The target was the TipAS antibiotic-recognition domain-containing protein, or possibly one domain of it: MKPILSRPQLNYTKAKTKFEDRAKVLEKKIEETQKLQEITEEVMEGLVLETGFHDAYVALTQAENELIEWSRVTMKHEKEYKDNKEAIDNFYSNVNASPELRAQLINLAMKVR

The starting binder was a nanobody (VHH): QVQLVESGGGVVQPGRSLRLSCAASGSNFSIVSMGWYRQAPGKQRELVASITTRIGSTNYADSVKGRFTISRDNSKNTMYLQMNSLKPEDTAVYYCYALVSVVTPDGEIKIKFYWGQGTQVTVSS

Modelled complex:
Amino acid sequence: MKPILSRPQLNYTKAKTKFEDRAKVLEKKIEETQKLQEITEEVMEGLVLETGFHDAYVALTQAENELIEWSRVTMKHEKEYKDNKEAIDNFYSNVNASPELRAQLINLAMKVR
Amino acid sequence: QVQLVESGGGVVQPGRSLRLSCAASGSNFSIVSMGWYRQAPGKQRELVASITTRIGSTNYADSVKGRFTISRDNSKNTMYLQMNSLKPEDTAVYYCYALVSVVTPDGEIKIKFYWGQGTQVTVSS
Repeated sequence: MKPILSRPQLNYTKAKTKFEDRAKVLEKKIEETQKLQEITEEVMEGLVLETGFHDAYVALTQAENELIEWSRVTMKHEKEYKDNKEAIDNFYSNVNASPELRAQLINLAMKVR
Repeated sequence: QVQLVESGGGVVQPGRSLRLSCAASGSNFSIVSMGWYRQAPGKQRELVASITTRIGSTNYADSVKGRFTISRDNSKNTMYLQMNSLKPEDTAVYYCYALVSVVTPDGEIKIKFYWGQGTQVTVSS
């Protein structure tokens, strides 16, 4: 079942899929490289760039930030926001306080119509 | 400026279990992924297991699939490796690693790599 997604929701979904793919590519490249040489800090940082893992992480982070901002703006026009303004504003102000809070907010944002 | 500290190593008999922990500490960083390497005497380090923070994707070396499980706690800065059905060939120093992101003063994201100090696991009768 595929709901109609907003542009920020679609962009997040694409960036998430790309990051998952680049993470798998990175892990495979690490496994191959460790057979030939020691994985030093410099070697690992090079693999992170070479495999596109870094770019995928940056793109995912940007897509998440845009999704969060879009959901905040969209939520302000909803009855639910108007009824719960203080709680919702506090939730958004804490989005970077922990990975769990950020993940919860992203899940909420994917439910916005 | 991230420090990784492993714990939970020890000496056990074949077929027994151990649980390793890795705690990350420092300031101004976000964990991107964490994992475990191991190094047996006279051998190169090999990747054992890894996990990403945002998606929770896991990866395992073929030699440990079905026996080891990697996980993170609710804080997301501590990672665990549950090692079941241990074999003598699992004997090694186990190193935690982390990929972390930092934001530079000019707003760029940089991904850095850190190793822990290692914890010894010995499986022998």

The site was mostly helical. Target residues M44, V48, F53, Y57 and V58 offered a largely hydrophobic surface, with H54 among them and a short loop, I39 and T40, to one side. Several target glutamates lay around this surface, including E20, E27, E41, E45 and E64. The nanobody's CDR3 covered much of the hydrophobic region, helped by V32 of CDR1, while CDR2 reached from the target's F19 and E27 to its T61 and E64.

Residues are numbered sequentially along each chain, not by an antibody scheme. Each variant was compared with the template, meaning the best design up to that point, which was initially the starting nanobody. All structures and binding effects were computed, and none was checked by experiment.

## Variant 1: position 54

R54->K, in CDR2, was predicted to be highly damaging. The arginine had hydrogen-bonded to target Y57 and T61 and formed a salt bridge with E64, despite the like charge of the target's R102 nearby. The lysine variant could not be placed reliably. Lysine keeps the charge, so the loss probably lay in arginine's broad guanidinium group, which can serve several partners at once.

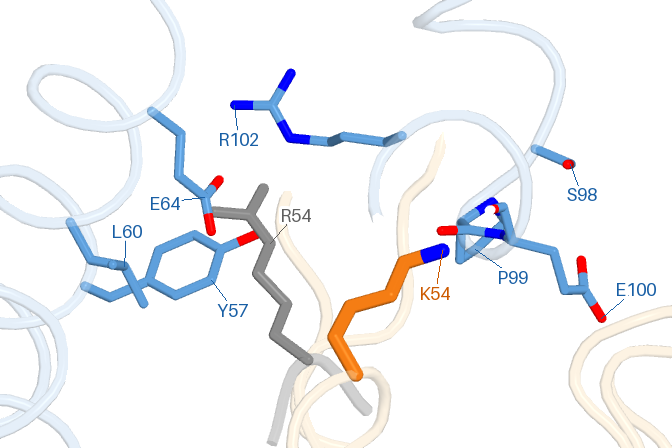
R54->K laid onto the template's pose near target Y57, E64 and R102, with the old side chain gray, the new one orange and target residues blue. The close-ups each come from a single predicted structure, whose polar contacts are dashed; the text follows the consensus of the predictions, so the two can differ.

## Variant 2: position 112

Predicted affinity decreased sharply with K112->N. This CDR3 lysine had only grazed target E45, yet its replacement left the binding mode uncertain. A positive charge may have helped near an acidic surface, but so faint a contact did not explain the size of the effect.

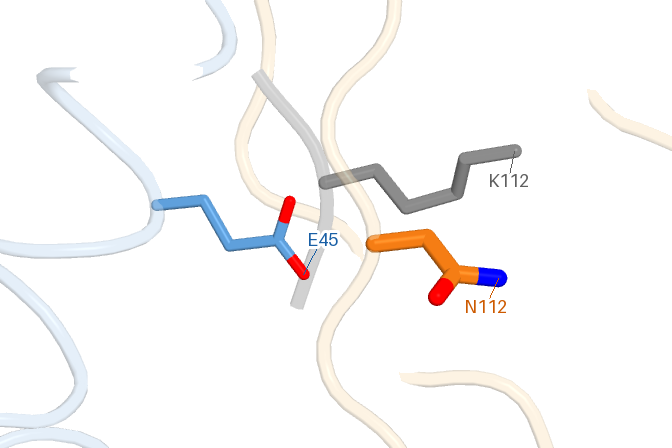
K112->N beside target E45.

## Variant 3: position 50

S50->D was expected to reduce affinity greatly. The CDR2 serine had made a hydrogen bond to target E27, and no dependable pose emerged with aspartate. Exchanging a hydroxyl donor for a carboxylate probably turned that attraction into repulsion between acids.

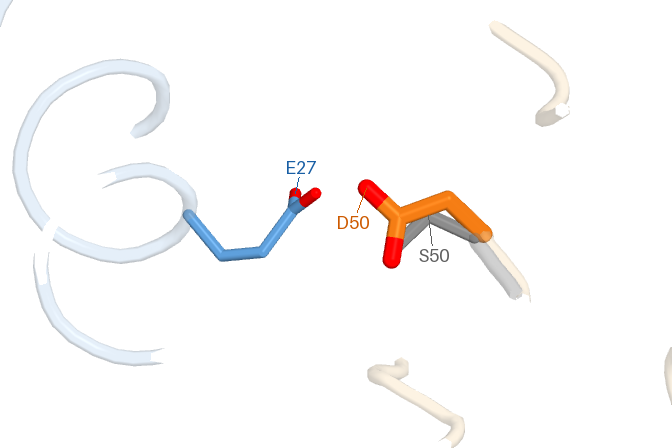
S50->D laid onto the template's pose, next to target E27.

## Variant 4: position 110

With K110->Y, the modelled interaction became much weaker. Lysine and tyrosine alike only brushed target H54, so the contacts offered no explanation. The lost charge or an altered CDR3 conformation could have been responsible.

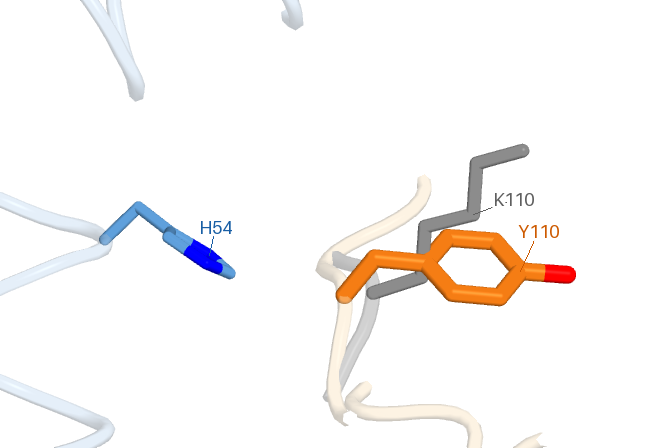
K110->Y beside target H54.

## Variant 5: position 55

I55->M lowered predicted affinity. In CDR2, isoleucine had rested against target K16, F19 and E20, and methionine reached the same residues. The difference may have come from fit or flexibility, since a long, unbranched side chain gives up more freedom when it settles against a surface.

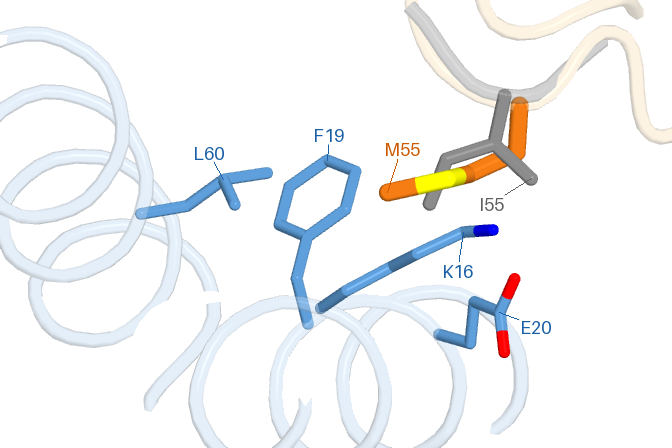
I55->M among target K16, F19, E20 and L60.

## Variant 6: position 59

The modelled interaction weakened with N59->S. This CDR2 asparagine had lain against target E27 and hydrogen-bonded to E31. Serine kept the contact with E27 but lost the bond, presumably because its hydroxyl did not reach as far as the amide.

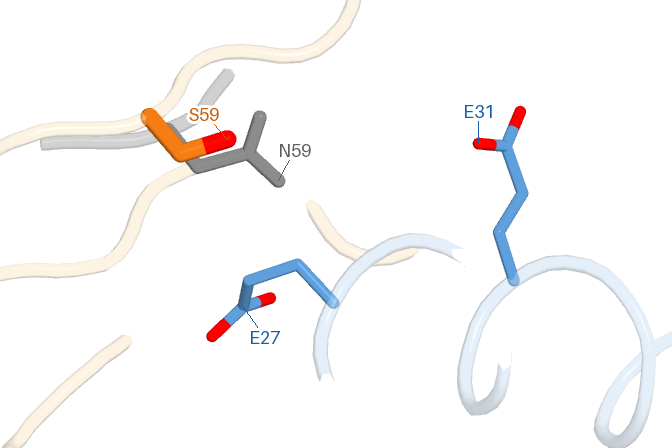
N59->S with target E27 and E31.

## Variant 7: position 111

I111->K caused a large decrease in predicted affinity. The CDR3 isoleucine had nestled among target V48, F53, H54 and Y57, whereas the lysine variant had no well-defined pose. Burying a charge in these mostly nonpolar surroundings, without an acidic partner, was probably costly.

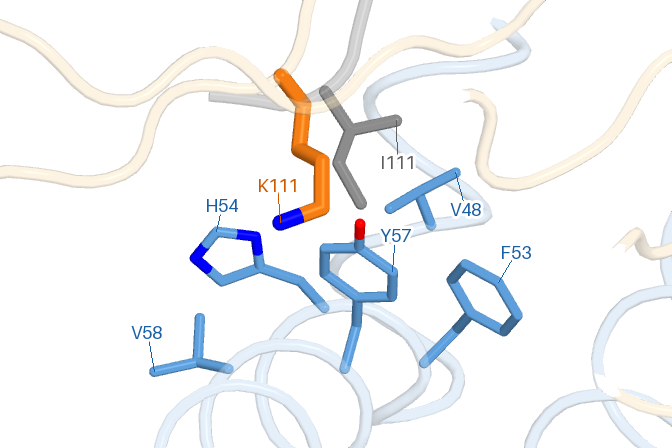
I111->K among target V48, F53, H54, Y57 and V58.

## Variant 8: position 109

I109->L was predicted to be tolerated, with no clear change in affinity. Leucine preserved this CDR3 position's backbone hydrogen bond to target H54 and its packing against Y57 and V58, but no longer touched T61. The retained contacts apparently sufficed. With no gain, the template kept isoleucine.

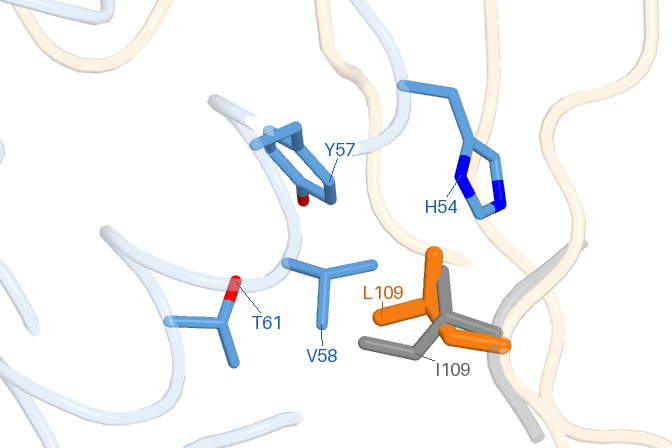
I109->L against target H54, Y57, V58 and T61.

## Variant 9: position 111

For I111->A, the modelled interaction was far weaker. No convincing arrangement of the complex was found. A methyl group probably gave up most of isoleucine's contact with target V48, F53, H54 and Y57 while offering no other interaction in exchange.

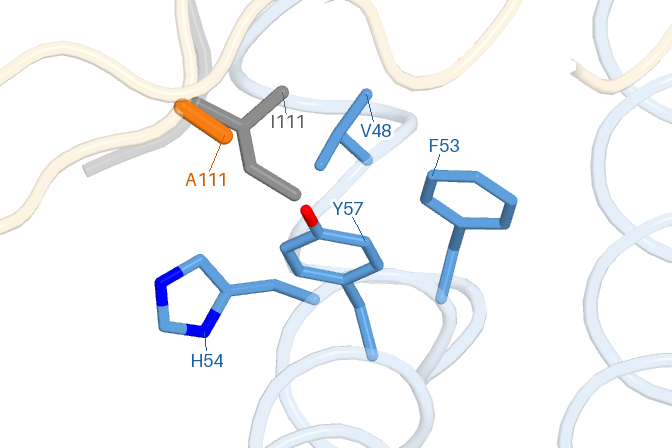
I111->A laid onto the template's pose, facing target V48, F53, H54 and Y57.

## Variant 10: position 59

N59->V was predicted to be severely damaging. Valine could not reproduce asparagine's hydrogen bond to target E31, and the variant's placement was uncertain. Serine had lost that bond at a smaller cost, which suggested an extra penalty for a branched, nonpolar group beside the target's E27 and E31.

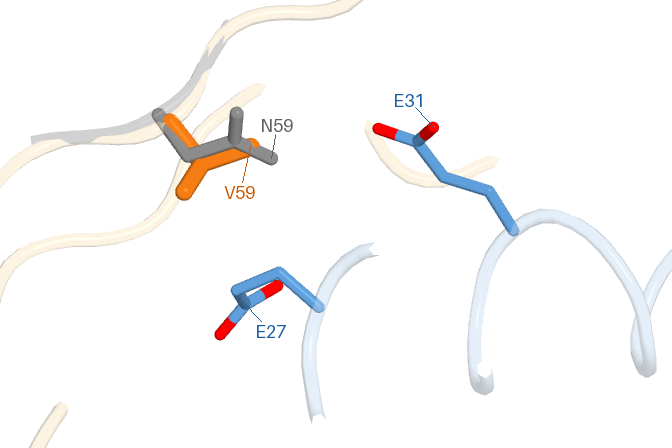
N59->V laid onto the template's pose, near target E27 and E31.

## Variant 11: position 101

Predicted affinity fell steeply with S101->T. The CDR3 serine had both touched target Y57 and hydrogen-bonded to it. Threonine retained a hydroxyl but gave no trustworthy pose, perhaps because its added methyl crowded the tyrosine or shifted the loop.

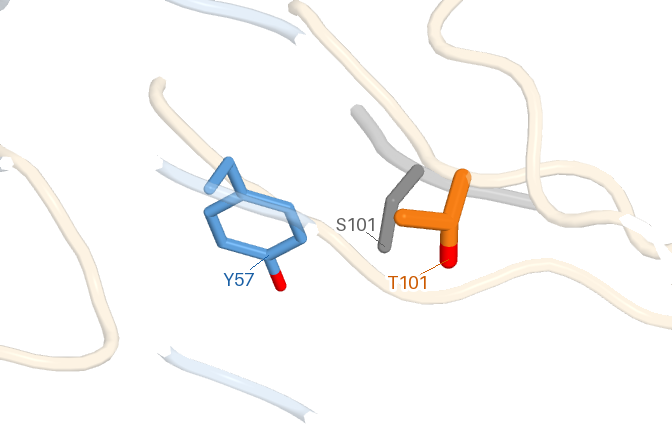
S101->T beside target Y57.

## Variant 12: position 101

S101->G was expected to reduce affinity by a wide margin. Glycine removed the side chain that had met target Y57 and probably loosened CDR3, and the binding mode was again unresolved. Together with the threonine result, this suggested a narrow preference for serine's size and shape.

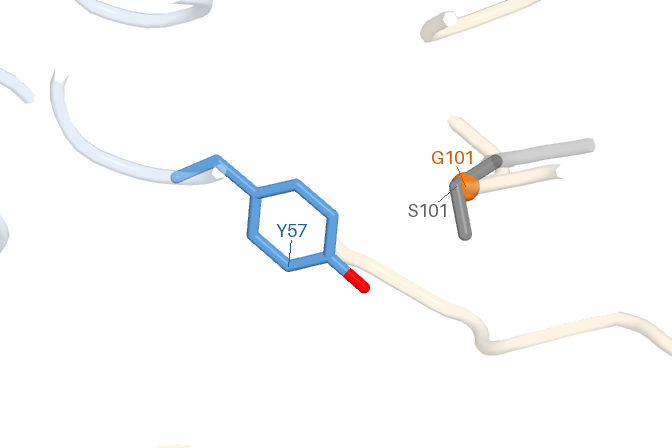
S101->G beside target Y57.

## Variant 13: position 113

The edit F113->W made the modelled interaction much weaker. This CDR3 phenylalanine had lain against target T40, E41 and M44, with its backbone hydrogen-bonded to E45. The tryptophan variant could not be positioned with confidence, possibly because the fused rings were too bulky for that space.

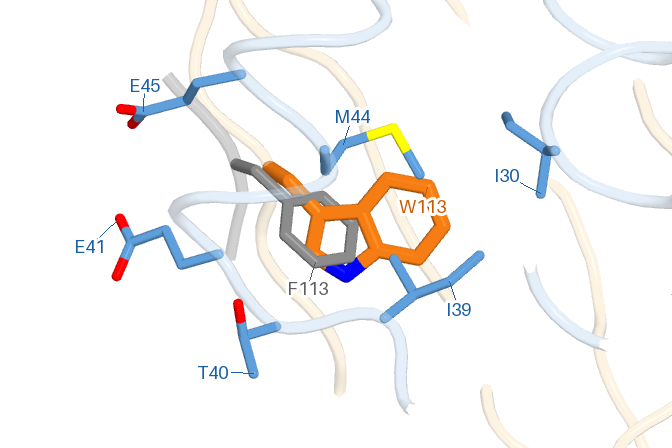
F113->W near target I39, T40, E41, M44 and E45.

## Variant 14: position 99

L99->I brought a large drop in predicted affinity. At the base of CDR3, leucine had contacted target M44 and V48, while isoleucine met F53 instead. The binder's F113 also lost its contact with target T40 and its backbone bond to E45. Moving the branch closer to the backbone seemed to have disturbed the seating of the loop.

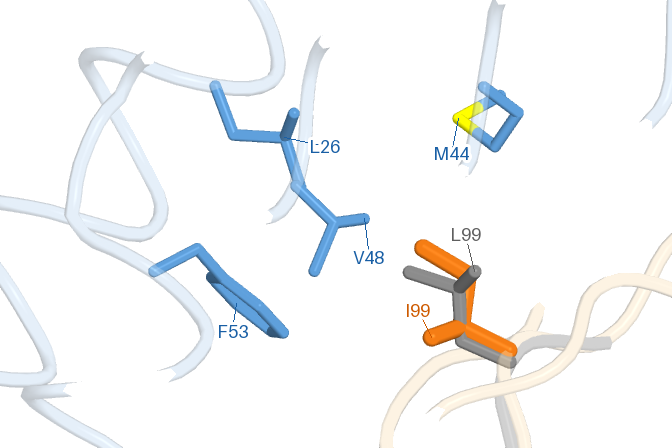
L99->I among target L26, M44, V48 and F53.

## Variant 15: position 113

F113->Y left predicted affinity essentially unchanged. Tyrosine stayed against target T40 and M44 but lost the E41 contact and the backbone bond to E45.

In the binder's framework, Y37 now touched target I30, Q44 hydrogen-bonded to the backbone of target K35, and N74 met target E100, while L47 lost its backbone bond to target Q34. These changes may have roughly cancelled. The template kept phenylalanine.

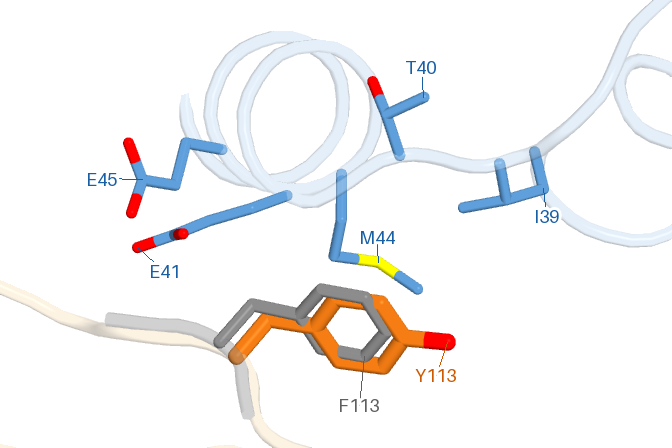
F113->Y near target I39, T40, E41, M44 and E45.

## Variant 16: position 32

V32->W was predicted to be very damaging. The compact CDR1 valine had fitted against target F53 and Y57, and tryptophan yielded no reliable model of the complex. Although aromatic rings often pair well, there was probably too little room for one this large.

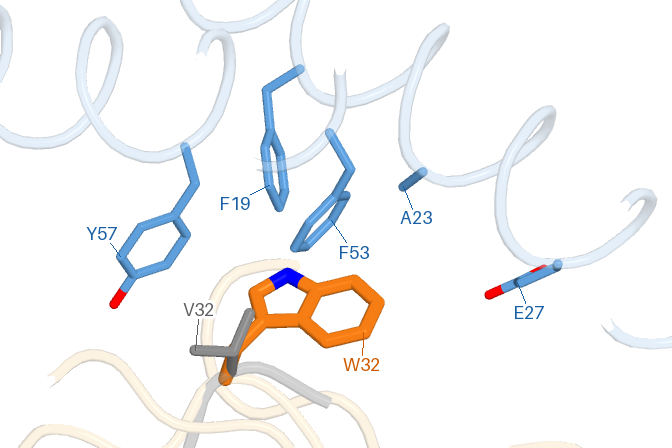
V32->W near target F19, A23, E27, F53 and Y57.

## Variant 17: position 111

Predicted affinity increased with I111->S, and this variant became the template. Serine gave up isoleucine's packing against target V48, F53, H54 and Y57 but formed a hydrogen bond to H54, which alanine's side chain could not have done.

Elsewhere, binder R54 gained contact with target L60, binder N74 met target E100, and binder W115 hydrogen-bonded to the backbone of target I39. The binder's L47 lost its bond to target Q34, and its F113 left target T40. The benefit may therefore have come from a resettled interface as well as the new bond at H54.

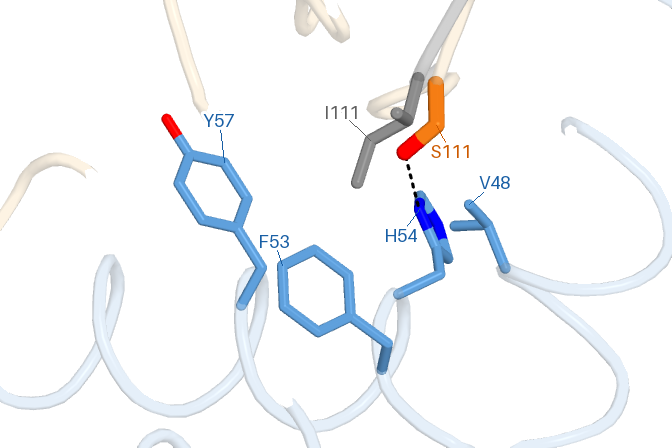
I111->S facing target V48, F53, H54 and Y57.

## Variant 18: position 53

T53->S, made on the template carrying S111, was expected to reduce affinity. The CDR2 threonine had made only marginal contact with target F19, and serine had no persistent partner on the target. Binder N59 gained a hydrogen bond to target E27 and binder I109 packed against target H54, while binder F113 lost its packing with target E45. These mixed changes gave no clear cause, though threonine may have helped shape CDR2.

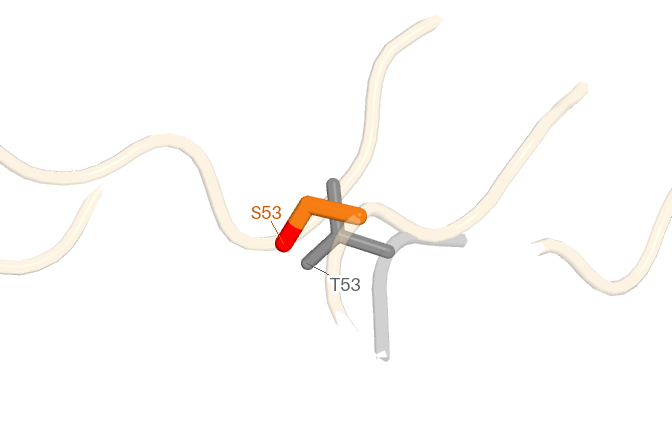
T53->S, with no target residue close enough to be drawn.

## Variant 19: position 111

S111->L strengthened the modelled interaction and was carried forward. Leucine traded serine's hydrogen bond for renewed packing against target V48, F53, H54 and Y57, and nearby binder I109 gained contacts with target Y57 and T61. The starting isoleucine had touched the same residues as leucine, so leucine's advantage probably lay in how its shape fitted among them.

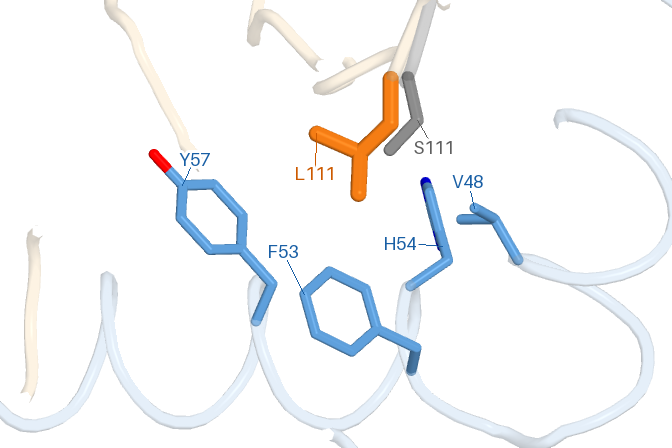
S111->L among target V48, F53, H54 and Y57.

## The resulting design

The best design overall was the last template: QVQLVESGGGVVQPGRSLRLSCAASGSNFSIVSMGWYRQAPGKQRELVASITTRIGSTNYADSVKGRFTISRDNSKNTMYLQMNSLKPEDTAVYYCYALVSVVTPDGEIKLKFYWGQGTQVTVSS

It differed from the start only by I111->L, reached by way of serine. Its predicted affinity was much higher than the starting nanobody's, although the modelled interface was only moderately certain. Framework residues also took part, with binder W115 meeting target I39 and E41, binder Q44 bonding to the backbone of target Q34, and binder N74 touching target E100.

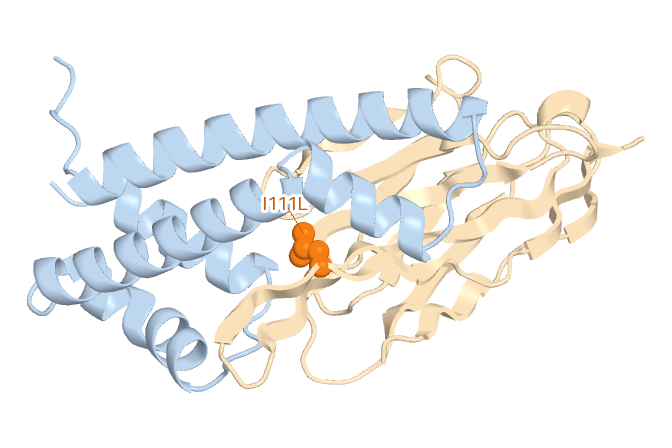
The whole final complex, with the target pale blue, the binder pale orange and the side chain that differs from the start as orange spheres.

## What the target favored

The predictions favored closely fitted, medium-sized hydrophobic side chains over target V48, F53, H54 and Y57. Leucine did best at binder position 111, where a hydrogen-bonding serine also served but alanine and lysine did not. Around it, the models preferred V32, L99 and a small S101. They accepted isoleucine or leucine at 109, and phenylalanine or tyrosine at 113, against target M44.

In CDR2, they favored arginine at 54 for target Y57, T61 and E64, isoleucine at 55 against target F19, and threonine at 53. Neutral polar S50 and N59 suited the acidic patch at target E27 and E31, although their hydrogen bonds were not seen in the final model. The CDR3 lysines at 110 and 112 were also worth keeping despite their slight contacts.

The predictions argued against tryptophan at binder positions 32 and 113, an acid facing target E27, a charge buried at 111, and branching next to the backbone at 59, 99 or 101. Even conservative exchanges often carried a large predicted cost, so exact shape appeared to matter as much as chemical class.